The target is thioredoxin from Pseudomonadota.

Target sequence: MITNLTQENFNSQVAKAPGTHVIRFWASWCKPCTMAQPIFMKVAQAMQAEAHFAEVNIDTQPDLARRFGIRSIPTVVVAKDGEAVDGSMGVVDQGTLKALVKRHLD

Starting minibinder sequence: MTLIEELDEIERSGLPASEALRRLVALAREYAAAYRAAGLKELGDFAEIVSSSEPYFEEYDPEDWRKVRDFFIREHDEDRAELARRAQ

Predicted complex (target, then binder):
Amino acid sequence: MITNLTQENFNSQVAKAPGTHVIRFWASWCKPCTMAQPIFMKVAQAMQAEAHFAEVNIDTQPDLARRFGIRSIPTVVVAKDGEAVDGSMGVVDQGTLKALVKRHLD
Amino acid sequence: MTLIEELDEIERSGLPASEALRRLVALAREYAAAYRAAGLKELGDFAEIVSSSEPYFEEYDPEDWRKVRDFFIREHDEDRAELARRAQ
């Protein structure tokens, strides 16, 4: 349901995969990330037929965080063809996150 | 005093997690200033990532501290190594 992205699988799962990818950036020490996780899960479950949902642990994947210019967490990025096209910083509610994703559906 | 010695001192201080993390962020910003002049942003970006969770610092535990500490050291070492490569 939610793909765990690493440097090894990023190209096949995101950069070279068609469609809209919704990626959350988080770390295990980040307490607001823990608060945001169930919201992200609910949106993913509701919209998994329309977009691909994934996550990046920035502690273990700093190069992916760097690739997307991450300067705060939690952050959600919407990507197409491996490039960010939109995003949201901080904890946001389910409706806000759904709207963000819907703006970029094919 | 080395970065590791400064971080060890914060860890052993007995400070509340929120104050220890604020000191860590301040230290990261201090080290980042020299790298920023050379256009190296890794440590500075790390400092901002950690500070973005400041309203929640009181909920961090010792394992969270160690993870943040290790991340700081890695980002610092990345900028230091890149700066050294540019000097060659």

Every structure and every effect on binding described here is a computed prediction, and nothing has been measured.

## Round 1: positions 60 and 71

We begin with two replacements in the binder, Y to Q at position 60 and F to R at position 71. Y60, in a loop, lies against the target's W29 and K31 and hydrogen-bonds to the backbone of W29. F71, on helix 4, rests on the target's W29 and I58.

The pair is predicted to diminish binding, so we keep the starting design. Q60 retains the backbone hydrogen bond, while R71 hydrogen-bonds to the backbone of the target's I58 and forms a salt bridge with its D59. Both aromatic rings have left W29, however, and the new polar contacts apparently cannot make up for that.

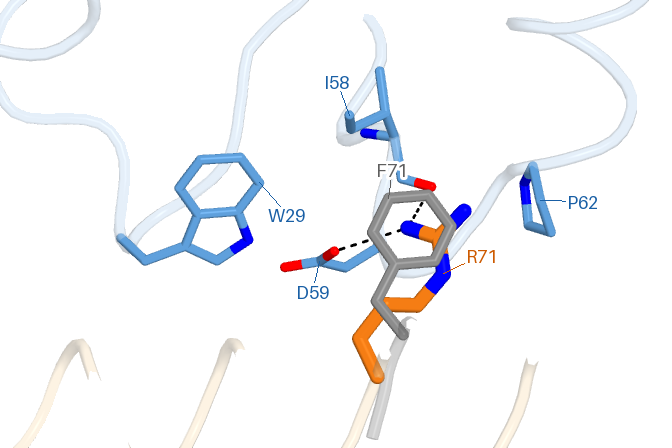
F to R at position 71 near the target's W29, I58 and D59, with the old side chain gray, the new one orange and target residues blue. Throughout, dashed lines are the polar contacts of just the one model drawn; only those that persist from model to model count as bonds in the text.

## Round 2: positions 60 and 74

Y to Q at position 60 now comes with R to K at position 74. The tyrosine covers the target's W29 and K31, and R74, on helix 4, hydrogen-bonds to the backbone of the target's D59.

Computed binding goes down sharply, and the pair is dropped. The binder has no reliable placement, so there are no new contacts to inspect. Losing Y60 is common to both setbacks, which suggests its ring matters, though neither round tests it alone.

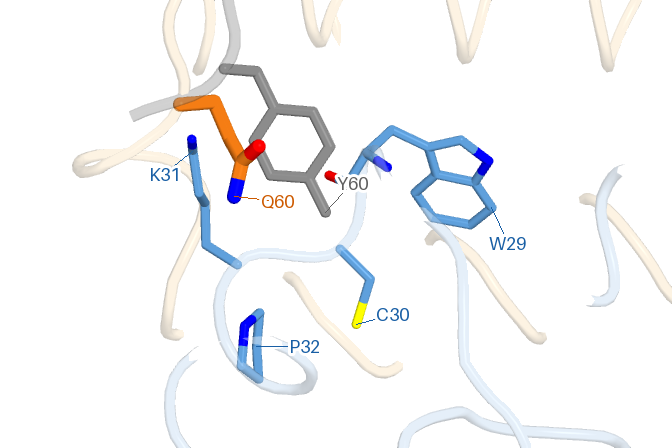
Y to Q at position 60, with the target's W29, C30, K31 and P32.

## Round 3: position 42

Next is E to N at position 42, on helix 3. The glutamate leans against the target's R66 and forms a salt bridge with it.

This replacement is predicted to boost binding, and it gives us a new lead. N42 still touches R66, now through a hydrogen bond. A short, neutral amide evidently serves here, perhaps because an exposed salt bridge gains little over leaving both charges in water.

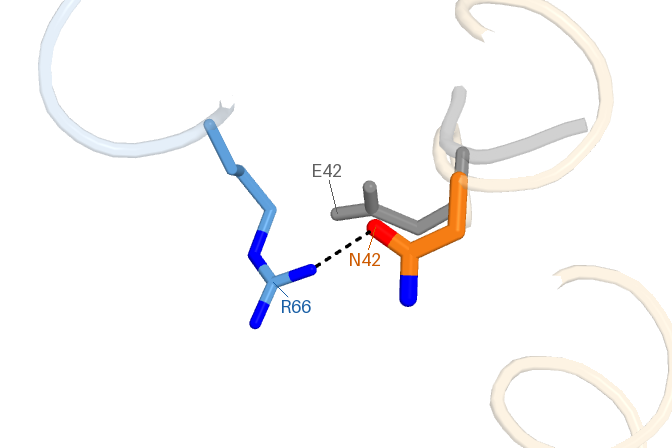
E to N at position 42, beside the target's R66.

## Round 4: position 64

We try D to L at position 64. This aspartate, on helix 4, sits against the target's W29 and pairs with the charge of its K31.

The predicted effect is strongly negative, and the current lead stands. No dependable arrangement of the complex emerges, so any explanation is tentative. Leucine could suit a tryptophan, but its branched, nonpolar bulk may fit badly next to the charged end of K31.

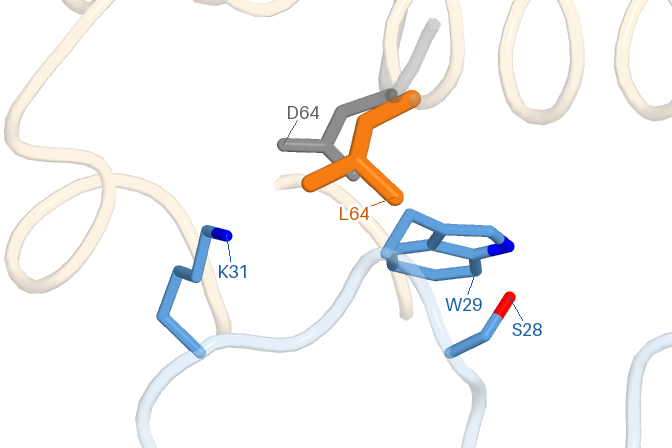
D to L at position 64, near the target's S28, W29 and K31.

## Round 5: positions 4 and 78

Here we combine I to V at position 4 with E to R at position 78. I4, on helix 1, has no lasting contact with the target. E78, on helix 4, forms a salt bridge with the target's R66.

Together they are predicted to be helpful, and both carry forward. R78 pairs with the target's D63, while the binder's D45 takes up a salt bridge with R66 and its R74 gains one with the target's D59. V4 stays clear of the target. Better matching of charges is a plausible reason, although the two replacements are not separated.

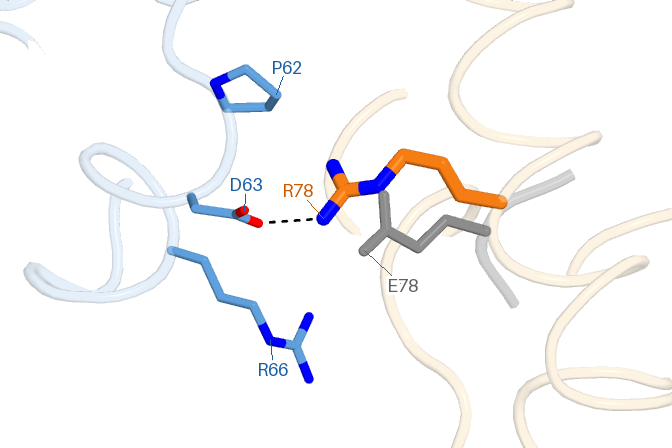
E to R at position 78, with the target's P62, D63 and R66.

## Round 6: positions 49 and 86

The replacements are I to S at position 49 and R to Q at position 86. I49, on helix 3, nestles among the target's W29, I58, I70, R71 and I73. R86, near the binder's end, makes no persistent contact.

The pair is predicted to be very harmful and is discarded. S49 reaches only W29, Q86 remains out of contact, and the binder's Y60 and D64 slip off W29. A small, polar serine probably leaves this hydrophobic hollow unfilled and lets the surrounding interface shift.

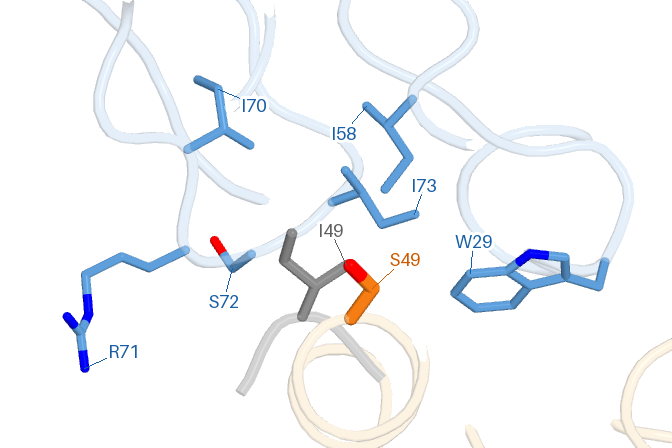
I to S at position 49, among the target's W29, I58, I70, R71 and I73.

## Round 7: position 53

One helical turn along, we make S to N at position 53. The serine touches the target's P32.

Computed binding goes up, and N53 joins the current lead. The asparagine keeps P32, adds the target's C30, and hydrogen-bonds to the backbone of its I73. Its amide seems to have the reach to satisfy a backbone group that serine leaves untouched from this position.

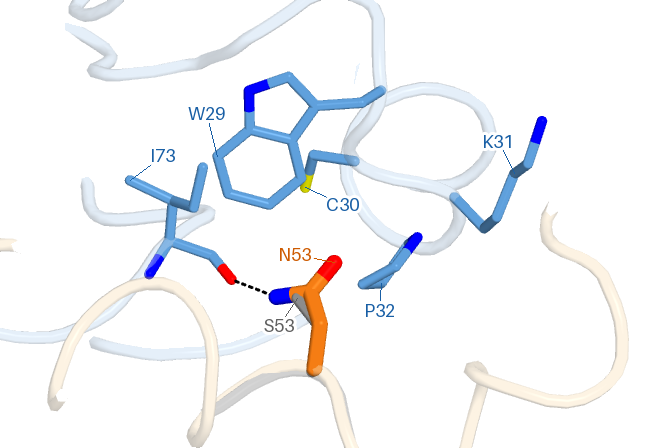
S to N at position 53, with the target's C30, P32 and I73.

## Round 8: position 53

At the same site we try N to Y at position 53. The asparagine fits against the target's C30 and P32 while bonding to the I73 backbone.

This is predicted to diminish binding greatly, so asparagine stays. Y53 touches the target's W29, C30, P32 and I73 and hydrogen-bonds to the W29 backbone. Yet the bonds to the I73 backbone from binder positions 52 and 53 both disappear, and the binder's I49 leaves the target's I70. The ring is probably too large, gaining contacts by displacing its neighbors.

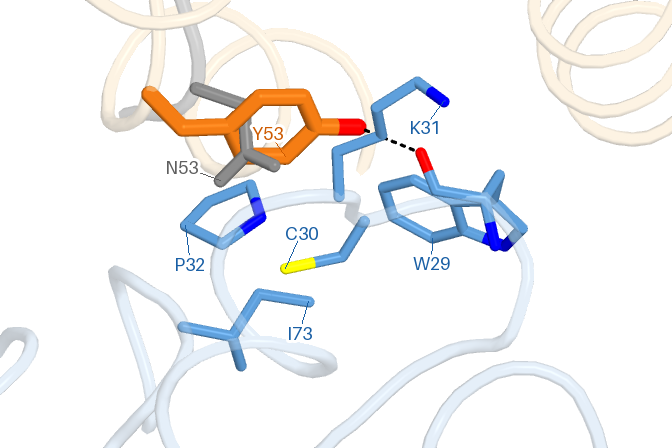
N to Y at position 53, near the target's W29, C30, P32 and I73.

## Round 9: positions 62 and 80

Now we have P to D at position 62 and R to L at position 80. Both lie on the binder's helix 4, and neither is in regular contact with the target.

Predicted binding is essentially unchanged, and we keep the current lead. The new side chains also stay away from the target, which is consistent with their having little effect.

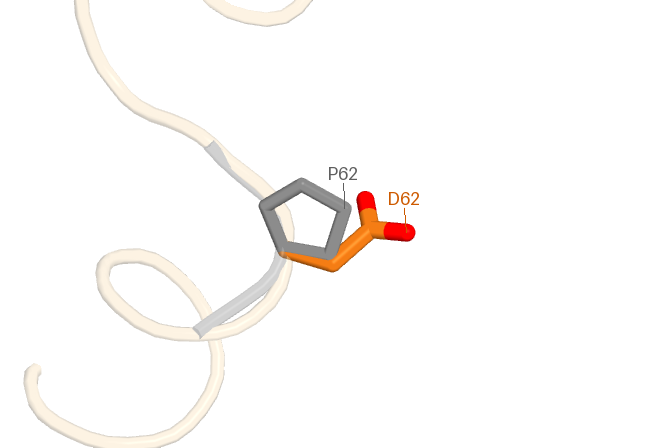
P to D at position 62 of the binder, with no target residue close enough to draw.

## Round 10: positions 64 and 71

This round pairs D to S at position 64 with F to Q at position 71. D64 contacts the target's W29 and K31, and F71 lies on its W29 and I58.

The combination is predicted to be harmless, but offers no gain and is not adopted. S64 only grazes W29 and K31, while the binder's D61 picks up a salt bridge to K31. Q71 hydrogen-bonds to W29 and rests against the target's D59. So neither old side chain looks indispensable, and the trouble with leucine at 64 may reflect its bulk and greasiness more than the lost charge.

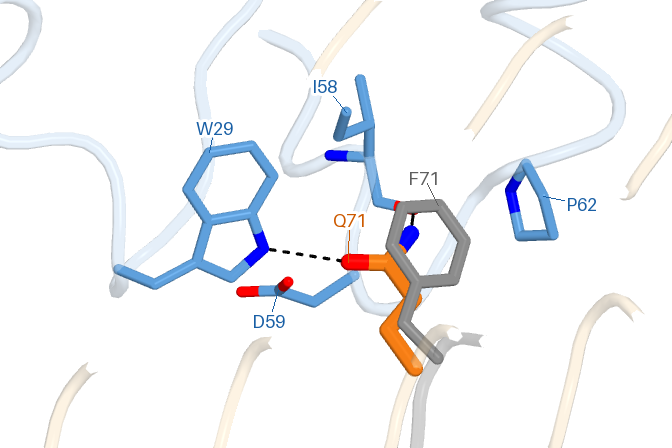
F to Q at position 71, with the target's W29, I58 and D59.

## Round 11: positions 34 and 71

We turn to A to P at position 34 and F to I at position 71. A34, on helix 2, is off the interface, while F71 touches the target's W29 and I58.

The predicted effect is positive, and both replacements enter the current lead. I71 settles against the target's D59, P34 makes no lasting contact, and the binder's K67 comes away from W29. These contacts do not explain the gain, and either replacement could be responsible.

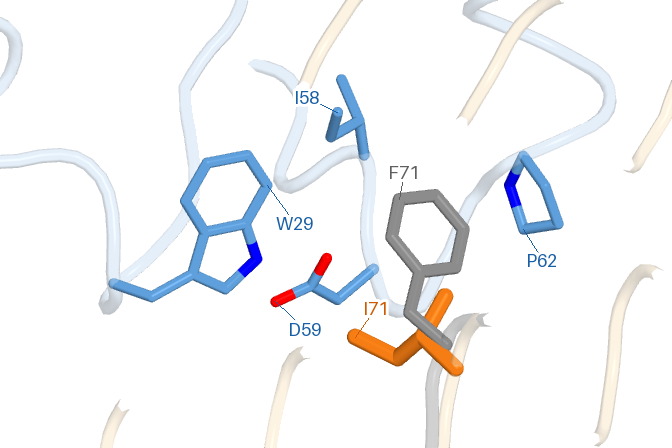
F to I at position 71, near the target's W29, I58 and D59.

## Round 12: positions 71 and 75

Next come I to E at position 71 and E to D at position 75. I71 rests against the target's D59, and E75, a turn further along helix 4, just brushes the target's P62.

Computed binding goes down, and neither is kept. D75 has no stable contact, and E71 puts a negative charge close to D59. The binder's R78 also ends up near the target's R66. Repulsion between like charges is a likely cost, even though the binder's I49 gains a backbone hydrogen bond to the target's R71.

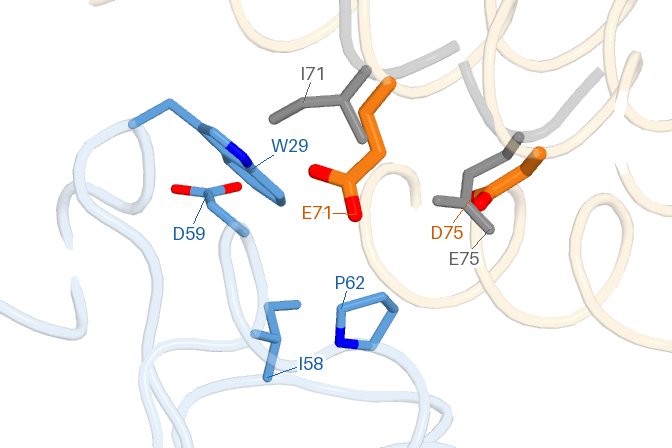
I to E at position 71 and E to D at position 75, with the target's D59 and P62.

## Round 13: position 75

We make a single replacement, E to S at position 75. The glutamate has only a glancing contact with the target's P62.

The predicted effect is neutral, leaving the current lead in place. S75 does not engage the target, and some contacts shift around the target's W29, C30 and K31. Position 75 seems to contribute little, which points toward E71 as the liability in the previous round.

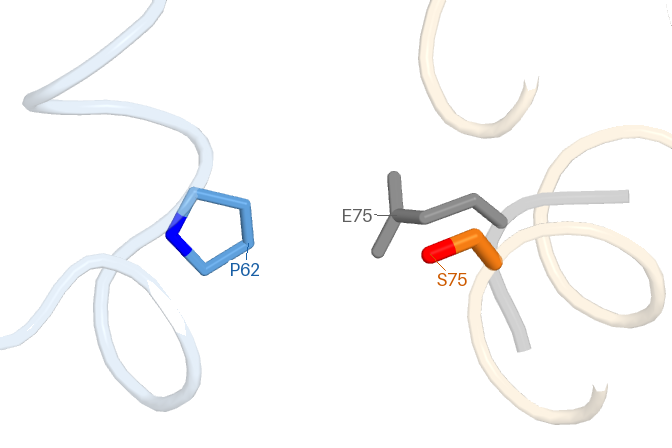
E to S at position 75, beside the target's P62.

## Round 14: positions 41 and 49

The pair is K to R at position 41 and I to V at position 49. K41, on helix 3, hydrogen-bonds through its backbone to the target's R66. I49 fills the hollow lined by the target's W29, I58, I70, R71 and I73.

Computed binding holds about level, and the current lead continues. V49 keeps all those neighbors and makes a backbone-to-backbone hydrogen bond with the target's R71, while the binder's R41 brings its positive charge near that same arginine. Unlike serine, valine appears to preserve the branched, nonpolar shape that suits the hollow.

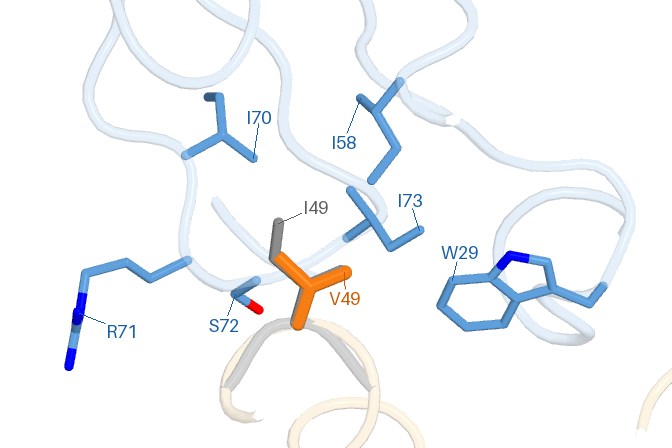
I to V at position 49, among the target's W29, I58, I70, R71 and I73.

## Round 15: positions 50 and 56

On helix 3 we make V to A at position 50 and Y to W at position 56. V50 presses on the target's W29, and Y56 spans its K31, P32 and M35.

These replacements are predicted to be harmful and are set aside. A50 hardly reaches W29, and W56 keeps P32 and M35 but loses K31. The binder's D45 also gives up its salt bridge to the target's R71. A looser fit at either replaced position could account for the decline.

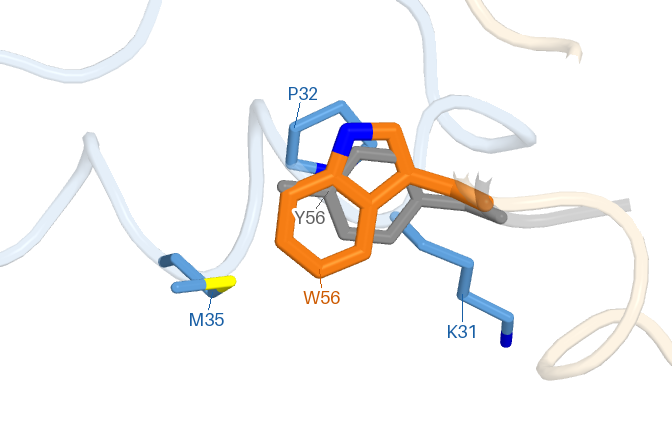
Y to W at position 56, with the target's K31, P32 and M35.

## Round 16: positions 50 and 75

Now it is V to M at position 50, with E to L at position 75. The valine lies against the target's W29, and the glutamate skims its P62.

The pair is predicted to diminish binding, so the current lead remains. M50 still touches W29, and L75 stays off the target. Elsewhere, the binder's D45, N53 and D64 lose contacts with the target's R71, C30 and W29, respectively. Methionine may be too long where alanine may be too short, but neither is tested alone.

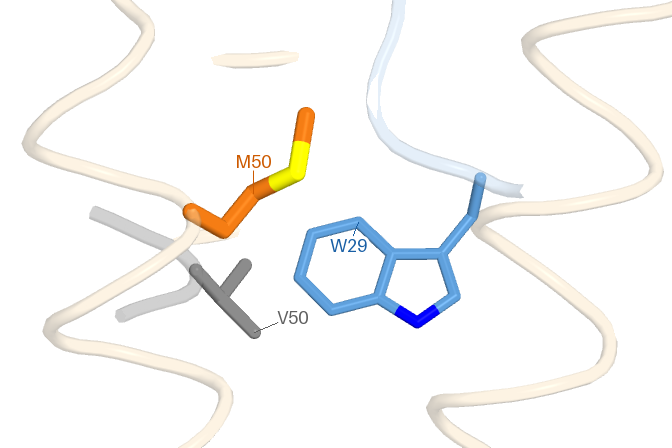
V to M at position 50, beside the target's W29.

## Round 17: positions 48 and 53

We combine E to F at position 48 with N to T at position 53. E48, on helix 3, lies along the target's R71. N53 touches the target's C30 and P32 and bonds to its I73 backbone.

Computed binding goes down steeply, and we keep neither. F48 still lies on R71, but the binder's D45 loses its salt bridge there. T53 retains only P32, and the binder's Y60 loses its bond to the target's W29 backbone. Threonine probably lacks the reach of asparagine, and removing an acid beside R71 may add to the cost.

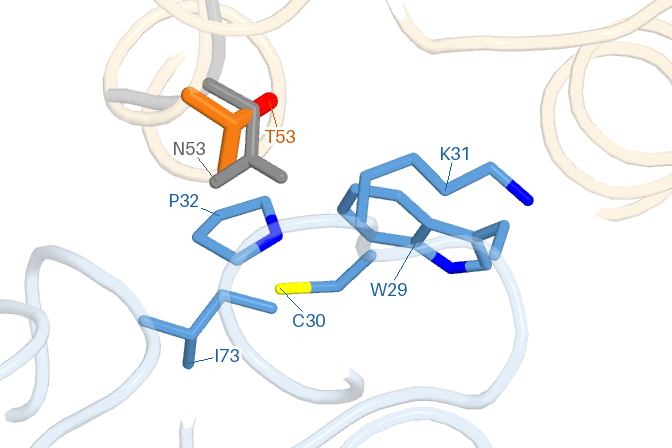
N to T at position 53, near the target's C30, P32 and I73.

## Round 18: position 45

Here the replacement is D to Q at position 45. This aspartate, on helix 3, forms salt bridges with the target's R66 and R71.

The change is predicted to be harmless, with no clear benefit, so D45 stays. Q45 rests against R66 and hydrogen-bonds to the backbone of the target's A65 and I70. Those neutral bonds appear to be a fair exchange for the salt bridges.

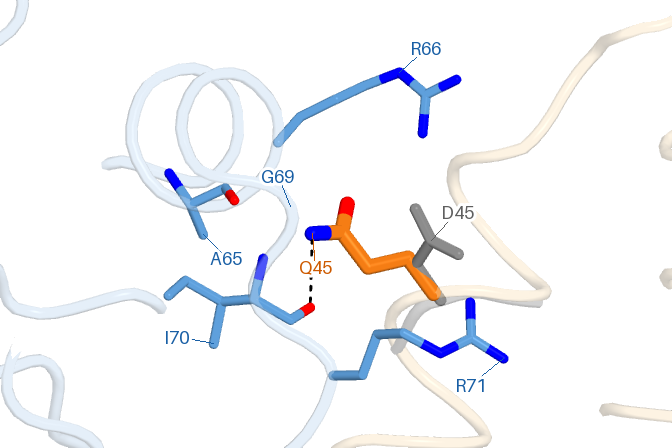
D to Q at position 45, with the target's A65, R66, I70 and R71.

## Round 19: positions 53 and 74

This round joins N to T at position 53 with R to N at position 74. N53 bonds to the backbone of the target's I73 and touches its C30 and P32, while R74 bonds to the backbone of its D59.

The predicted effect is negative, and the pair is not carried forward. N74 no longer holds the target. T53 again keeps only P32, and again the binder's Y56 leaves the target's K31 and its Y60 loses the bond to W29. The repeated pattern implicates threonine, although shortening R74 may contribute.

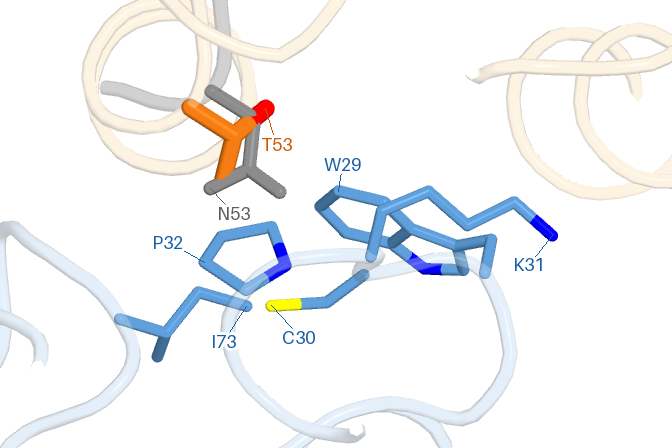
N to T at position 53, with the target's W29, C30, K31, P32 and I73.

## What the predictions favor

The best design overall is the one from round 11, and it is predicted to bind far better than the start, with a confidently modelled interface. It carries I to V at position 4, A to P at position 34, E to N at position 42, S to N at position 53, F to I at position 71 and E to R at position 78.

Final sequence: MTLVEELDEIERSGLPASEALRRLVALAREYAAPYRAAGLKNLGDFAEIVSSNEPYFEEYDPEDWRKVRDIFIREHDRDRAELARRAQ

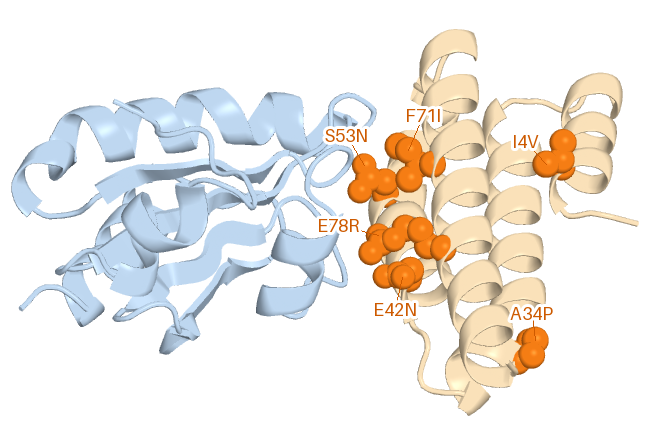
The whole final complex, with the target pale blue, the binder pale orange and the side chains that differ from the start as orange spheres.

The predictions favor a binder that surrounds the target's W29 and fills the neighboring hollow formed with I58, I70 and I73. That calls for a branched hydrophobic residue at binder position 49, either isoleucine or valine. Keeping V50 against W29, Y60 over W29 and K31, and Y56 over P32 and M35 is also favored, though that evidence comes from paired replacements. At binder position 53, asparagine is the best fit tried, joining S52 in hydrogen-bonding to the backbone of the target's I73.

Around this core, the predictions favor compatible polar partners. Asparagine at binder position 42 suits the target's R66, and either aspartate or glutamine serves at 45. The best design's arginines at 74 and 78 meet the target's D59 and D63. Position 71 accommodates neutral isoleucine or glutamine, and position 64 accommodates aspartate or serine, at least in the combinations tried.

The things to avoid, by these predictions, are a small polar residue at 49, a large ring or a short threonine at 53, leucine at 64, and a negative charge at 71 facing the target's D59.